Mutations in a nanobody against a bacterial cupin domain-containing protein

Target, a cupin domain-containing protein from bacteria: MPPRPAVHRWDGIAVEKVTEMISRKVVTGGGQMLAQVYLKRGAHIPLHSHASEQMTYVLQGALRCRVGSDEIVVRAGEVLHIPAGRRHQAEALADTFELDVFSPVRDDWLEPSAPQPPAPEPPARRE

Starting nanobody, numbered sequentially along the chain: EVQLVESGGGLVQPGGSLRLSCAASGFTLSEYWMSWVRQAPGKGLEWIGRINTQGRTKYNPSLESLVTISRDNSKNTLYLQMNSLRAEDTATYYCARENLAGYLGGGPITFDVWGQGTTVTVSS

Backbone model:
Amino acid sequence: MPPRPAVHRWDGIAVEKVTEMISRKVVTGGGQMLAQVYLKRGAHIPLHSHASEQMTYVLQGALRCRVGSDEIVVRAGEVLHIPAGRRHQAEALADTFELDVFSPVRDDWLEPSAPQPPAPEPPARRE
Amino acid sequence: EVQLVESGGGLVQPGGSLRLSCAASGFTLSEYWMSWVRQAPGKGLEWIGRINTQGRTKYNPSLESLVTISRDNSKNTLYLQMNSLRAEDTATYYCARENLAGYLGGGPITFDVWGQGTTVTVSS
């Protein structure tokens, strides 16, 4: 059954903490994903790749990105295009608000596996 | 200070039910992915399940029919409902806050905050 058209309000979507320094809100369609991402200055997104093509629109702040061997600073008002499968990482040079578009949808963000193996283990405890 | 405190453990008969609580302080629980994990005496950690920020749950398939995770945002508290308890469910039960930094980069989901645990003993 095809999905119905829907209006999503960003202020009606619960914020999701990735870490104490990075948060996001995500809207997902059938073929595209749109994410608002907030990064405190110094927040780091580790080197990674994914099948989804990415557009990163910086609305406020600045990111220092490495895409393959290229180092690129993306500032407010600019859009970085990251081709599908390209290894990249980013660091926030200031408190940064960005809008990311992925196509196709980042399935790994929607249905992650269990933490495997759990680490670190807590010390043995009894009440 | 960031803290998780579990409660509600104790002695329960086989076939019984129990609800564990996990009170969070120093952060807003509903903003993080949260897990329950258990450790039976002499065994390793076993993941029970997760509730994400949107309230969606995912469970260890071996436990899925026996457990329910929920939260009460107004009390900043996570719950684990366990039903039809068996002797093998005897364990220390922990709540834990998930850290997604590595997962953004294709690595594992880890835990950055743990509770002290609460002990459940299932015995006649």
């Amino acid at each position: 059954m095809p999905p119905r058209p829907a209006v999503h309000r960003w202020d009606g979507i619960a914020v999701e903490k990735v870490t104490e320094m990075i948060s996001r809100k995500v809207v997902t369609g059938g073929g595209q994903m749109l994410a608002q991402v907030y990064l405190k200055r110094g927040a780091h997104i580790p080197l990674h790749s994914h099948a989804s093509e990415q557009m990163t629109y910086v609305l406020q702040g600045a990111l220092r990105c490495r895409v393959g061997s290229d180092e690129i600073v993306v500032r407010a008002g600019e859009v970085l295009h990251i081709p599908a499968g390209r290894r990249h990482q980013a660091e926030a040079l200031a408190d940064t608000f960005e809008l990311d578009v992925f196509s196709p949808v980042r399935d790994d963000w929607l249905e992650p596996s269990a933490p495997q193996p759990p680490a670190p283990e807590p010390p043995a405890r009894r009440e | 200070e960031v803290q998780l405190v579990e409660s509600g453990g104790g002695l329960v008969q086989p076939g019984g039910s129990l609800r564990l609580s996990c009170a969070a302080s120093g952060f807003t629980l509903s903003e993080y992915w949260m897990s329950w994990v258990r450790q039976a005496p002499g065994k390793g950690l076993e993941w029970i399940g997760r509730i994400n920020t949107q309230g969606r749950t995912k469970y260890n398939p071996s436990l899925e029919s026996l457990v329910t995770i929920s939260r009460d945002n107004s009390k900043n508290t996570l719950y684990l409902q366990m039903n039809s308890l068996r002797a093998e469910d005897t364990a220390t039960y922990y709540c834990a806050r998930e850290n997604l930094a590595g997962y953004l980069g294709g690595g594992p989901i880890t835990f950055d905050v743990w509770g002290q645990g609460t002990t459940v003993t299932v015995s006649s």

All structures and binding effects described here were computed, and none was measured.

The first candidate carried L100Y in the binder's CDR3, and the modelled interaction got weaker. Like leucine, tyrosine lay against target V18 and made a backbone-to-backbone hydrogen bond with it. The larger ring found no new partner in this pose, while binder F111 lost its contact with target P118. The starting sequence remained the baseline.

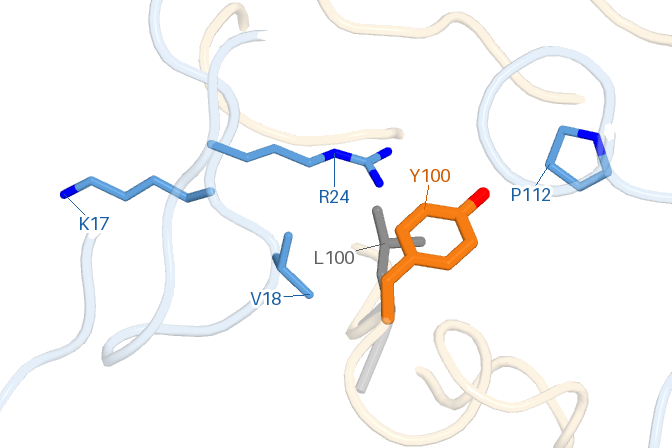
Binder L100Y, with the old side chain in gray, the new one in orange, and target K17, V18, R24 and P112 in blue. Only one of the repeated predictions is pictured each time, with dashes for its possible hydrogen bonds; a bond that most other predictions lack is treated as absent in the text.

F111W, also in CDR3, left the modelled interaction about as strong as before. Phenylalanine rested on target P115 and P118, in a proline-rich loop, and tryptophan kept those contacts while reaching P117 as well. Aromatic rings generally sit well against prolines, which may be why either residue served. The mutation was not carried forward.

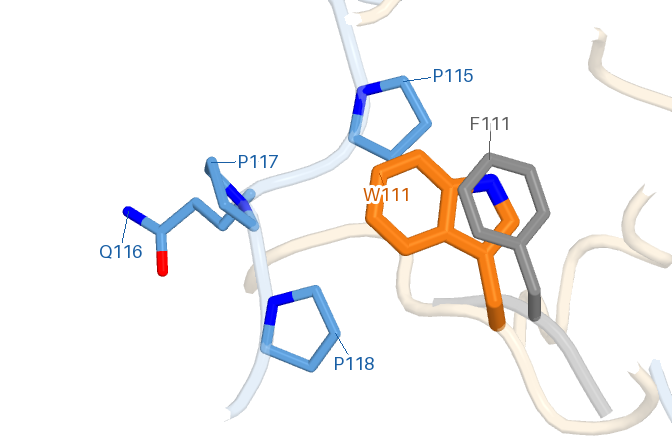
Binder F111W beside target P115, Q116, P117 and P118.

With L100E, the modelled interaction became weaker than the baseline's. Glutamate preserved the packing and backbone hydrogen bond with target V18. Elsewhere, binder W33 gained contact with target W109, and binder L104 met target I45 and formed a backbone hydrogen bond to target H48. Binder Y103, however, lost its hydrogen bond to the backbone of target D108 and its contact with target P112. Those losses, or the cost of placing a charge against a nonpolar valine, may have outweighed the gains.

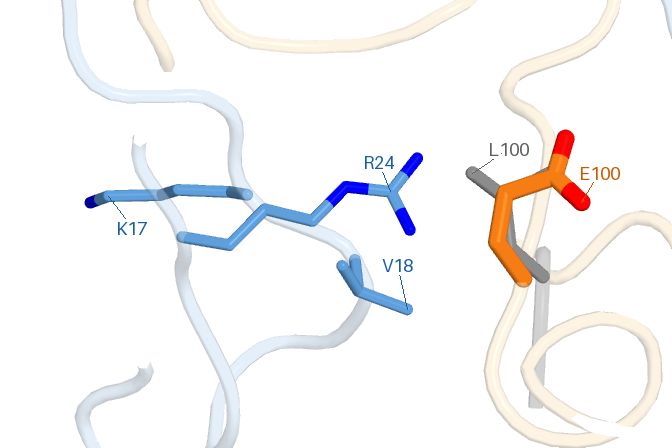
Binder L100E with target K17, V18 and R24.

The next candidate, G106D in CDR3, made no appreciable difference to the modelled interaction. Glycine had only grazed target H48, whereas aspartate packed against it and formed a salt bridge with target R87. A charged group must shed some water to pair in this way, which may have cancelled the benefit. The baseline stayed as it was.

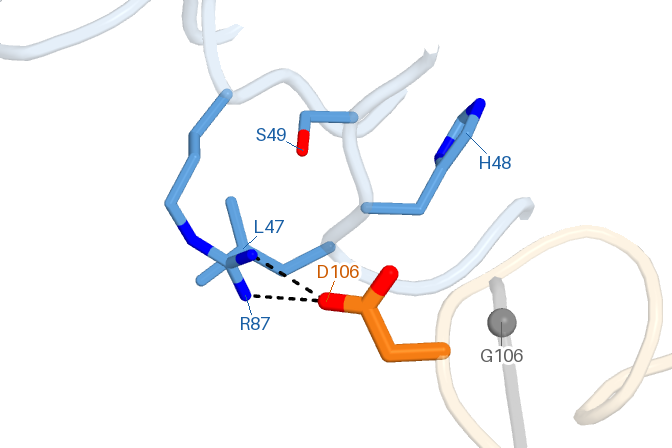
Binder G106D near target L47, H48, S49 and R87.

G106S, at the same position, strengthened the modelled interaction. Serine itself did little at the interface, exchanging glycine's faint contact with target H48 for an equally faint one with target S49. Nearby, binder L104 gained packing against target I45. Serine allows fewer backbone conformations than glycine and may have adjusted the loop without bringing aspartate's charge, although the contacts did not establish this. The G106S design became the baseline.

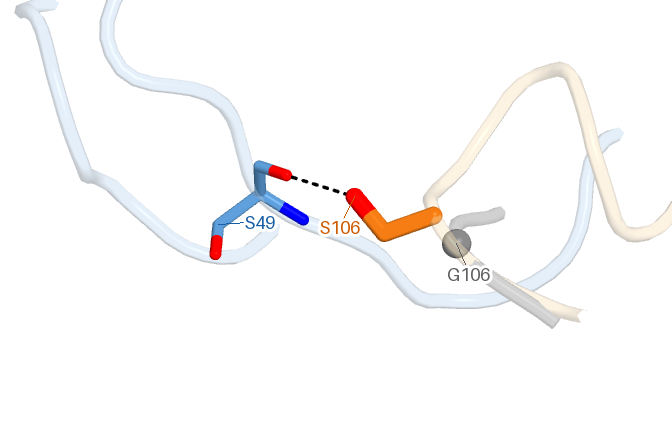
Binder G106S next to target S49.

On this baseline, L104F in CDR3 left the modelled interaction essentially unchanged. Leucine touched target V18, I45 and W109 and made a backbone hydrogen bond to target R106. Phenylalanine retained all of these, extended to target I22 and H48, and added a backbone hydrogen bond to H48. Binder Y103 also gained backbone hydrogen bonds to target R106 and W109, and binder W114 met target P123. This largely nonpolar patch seemed to accept either side chain, but the contacts did not explain why the additions brought no advantage. Leucine was retained.

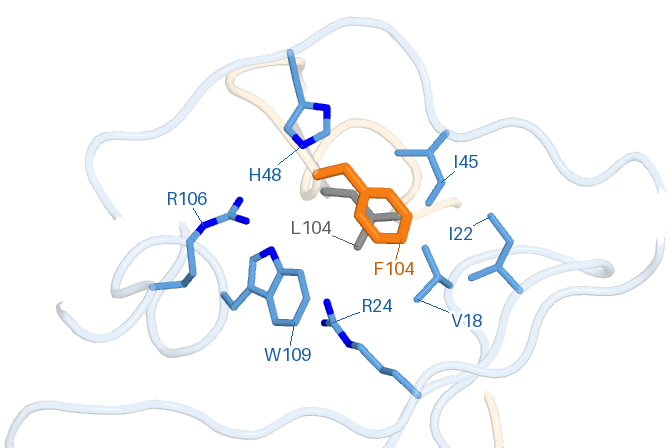
Binder L104F among target V18, I22, I45, H48, R106 and W109.

R97L, at the base of CDR3, made the modelled interaction much weaker. Arginine had lain against target E20 and formed a salt bridge with it. With leucine, the binder could not be placed reliably on the target, so there were no new contacts to interpret. Losing the positive partner for that glutamate was a plausible cause.

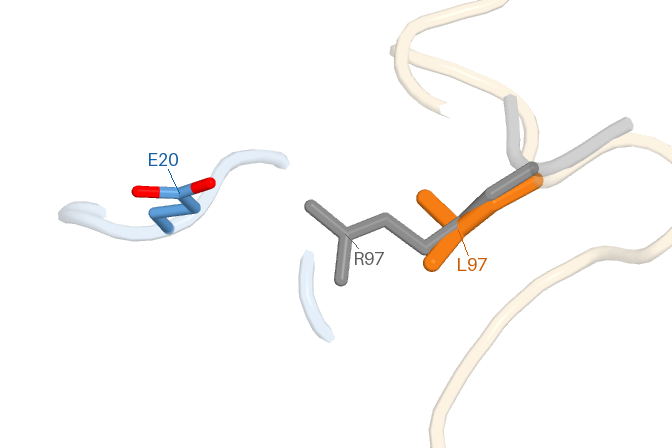
Binder R97L with target E20.

The modelled interaction got much weaker with S35R in CDR1. Serine had just brushed target P115, and arginine made no consistent contact with the target. Binder W47 lost target A114, and binder Y103 lost both its packing and its hydrogen bond with target D108, although binder W114 gained target P123. The long, charged side chain may have disturbed its neighbours at a site better suited to a small residue.

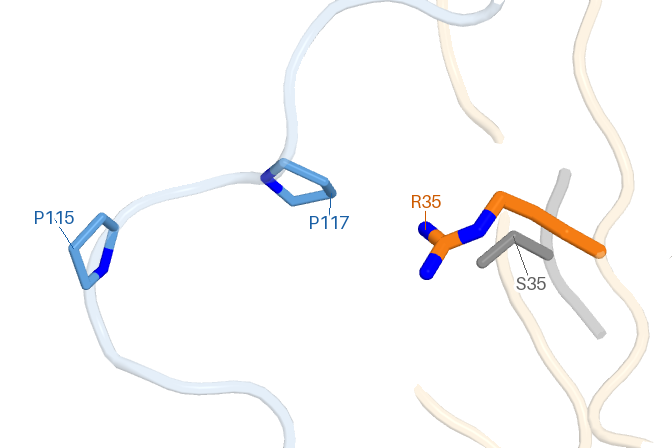
Binder S35R near target P115 and P117.

E98R reversed a charge in CDR3 and greatly weakened the modelled interaction. Glutamate had made only glancing contact with target V18 and P115, yet the arginine candidate yielded no dependable binding arrangement. Such light contacts did not account for so large an effect. One possibility was that binder E98 helped shape its own loop in a way that arginine could not.

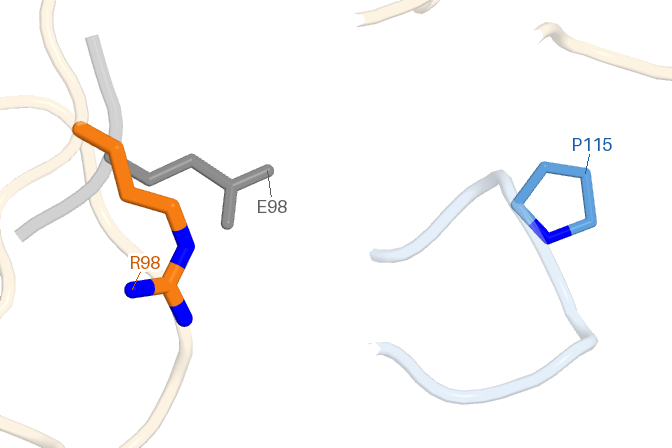
Binder E98R with target P115.

Y32R in CDR1 gave a weaker modelled interaction. Tyrosine had rested against target K17 and hydrogen-bonded to target E20. Arginine kept the K17 contact, added target T19 and formed a salt bridge with E20. Farther away, however, binder L104 lost target I45 and binder F111 lost target P118. The new charge pair may not have made up for the lost nonpolar packing, particularly with a positive target lysine alongside.

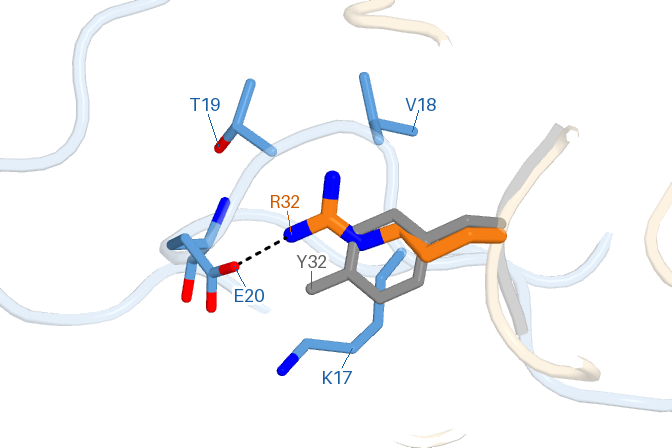
Binder Y32R alongside target K17, V18, T19 and E20.

The candidate with R97H had a far weaker modelled interaction than the baseline. As with leucine at this position, no trustworthy pose emerged. Histidine is shorter than arginine and mostly uncharged at neutral pH, so it would be a poor substitute in the salt bridge with target E20. Both replacements were consistent with a need for arginine's reach and positive charge.

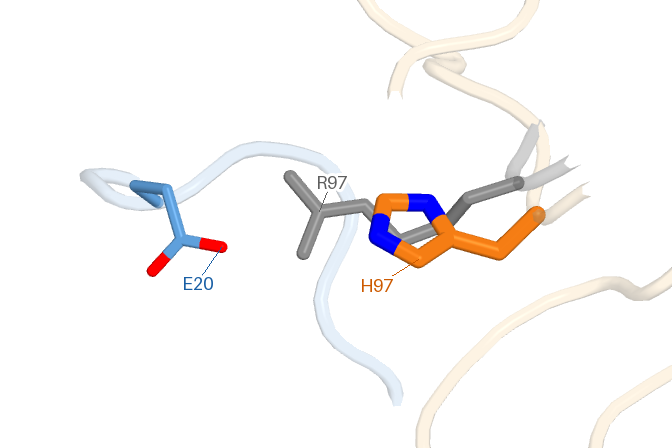
Binder R97H with target E20.

W33N in CDR1 sharply weakened the modelled interaction. Tryptophan had hydrogen-bonded to target E16 while packing against both E16 and target P112. The position of the mutated binder on the target was too uncertain to read. Asparagine can also donate a hydrogen bond, but it lacks the reach and broad face of the indole ring, which probably mattered for spanning these separate parts of the target.

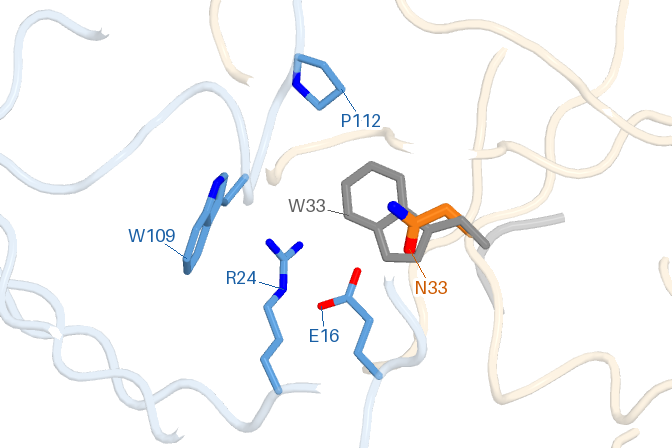
Binder W33N with target E16, R24, W109 and P112.

After T53I in CDR2, the modelled interaction was weaker. Threonine had both touched target E16 and hydrogen-bonded to it. Isoleucine still touched E16 and also reached target A14, but it had no hydroxyl to make the bond. Binder E31 lost target V15, while binder W114 gained target P123. Replacing a polar partner of the glutamate with hydrocarbon was the likely cost. The baseline still carried G106S alone.

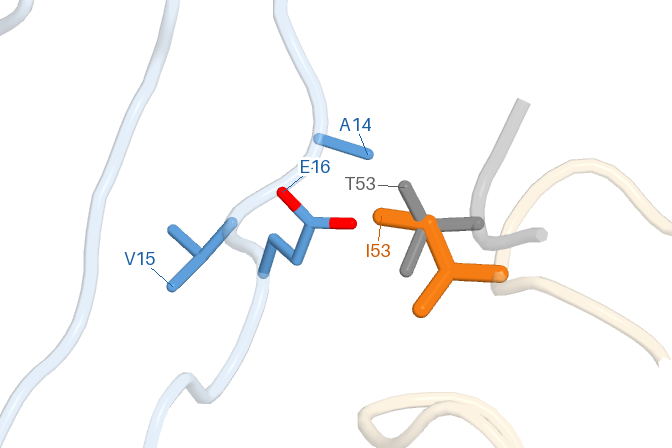
Binder T53I beside target A14, V15 and E16.

L100Y was then tried on the G106S baseline, and the modelled interaction became much stronger. Tyrosine kept the packing and backbone hydrogen bond with target V18, and it now also lay against target T19 and P46 and hydrogen-bonded to the backbone of target H44. The binder shifted on the target. Binder W33 gained target W109, and binder Y103 gained target V18 and I45 while giving up its packing and hydrogen bond with target D108. Binder Y32 lost its hydrogen bond to target E20.

The same mutation had weakened the modelled interaction on the starting sequence, which differed only at binder position 106. Serine there apparently favored an arrangement in which the tyrosine ring and hydroxyl could both find partners. G106S+L100Y became the baseline.

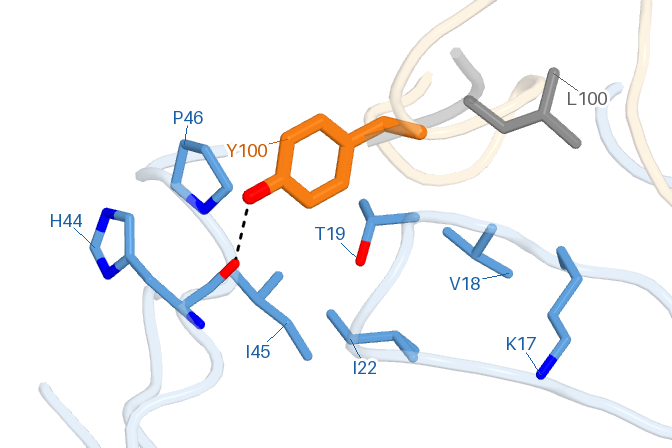
Binder L100Y among target V18, T19, H44, I45 and P46.

With Y103W in CDR3, the modelled interaction held about level. Tyrosine sat against target V18, I45 and W109, with a backbone hydrogen bond to target R106. Tryptophan preserved these contacts and extended to target I22, V37 and H48, while the binder's own V37, L45 and F111 each gained contact with target P118. As at binder position 104, a larger side chain covered more of the patch without a clear predicted benefit, for reasons the contacts did not reveal. Tyrosine was retained.

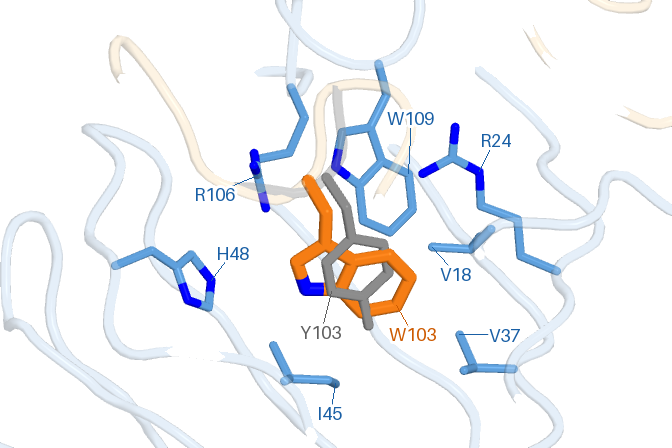
Binder Y103W among target V18, V37, I45, H48, R106 and W109.

The best design overall was L100Y+G106S, with a confidently predicted interface and a much stronger modelled interaction than the starting nanobody.

Final sequence: EVQLVESGGGLVQPGGSLRLSCAASGFTLSEYWMSWVRQAPGKGLEWIGRINTQGRTKYNPSLESLVTISRDNSKNTLYLQMNSLRAEDTATYYCARENYAGYLGSGPITFDVWGQGTTVTVSS

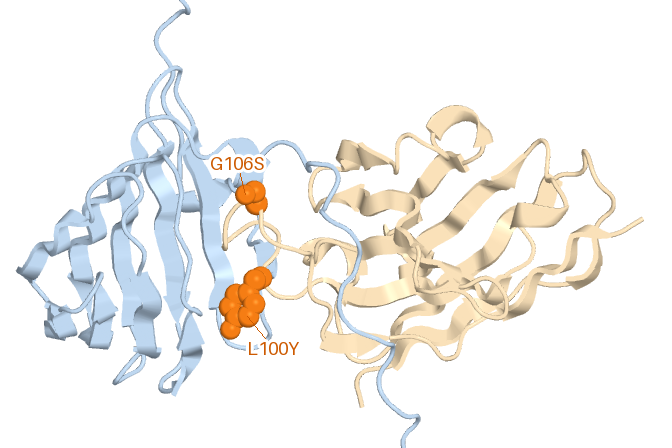
The whole final complex, with the target in pale blue, the binder in pale orange, and the side chains changed by L100Y+G106S as orange spheres.

The predictions favored a binder that gave the target's E16 and E20 suitable polar partners. That meant a long, positive arginine at binder position 97 for the salt bridge with target E20, and hydrogen-bond donors for target E16 in binder W33 and T53, with the tryptophan also covering target W109 and P112. In CDR3 they favored Y100 together with the small S106, a combination in which the tyrosine reached from target V18 across to P46 and the backbone of H44. Aromatic or nonpolar side chains suited binder positions 103 and 104, around target V18, I45, P46 and W109, and binder position 111, along the target's proline-rich loop, though enlarging them brought no clear gain.

The predictions disfavored replacing binder R97 with leucine or histidine, shrinking W33 to asparagine, or trading the hydroxyl of T53 for isoleucine's hydrocarbon. They also argued against arginine at binder positions 32, 35 and 98, and against glutamate or tyrosine at position 100 while position 106 was still glycine.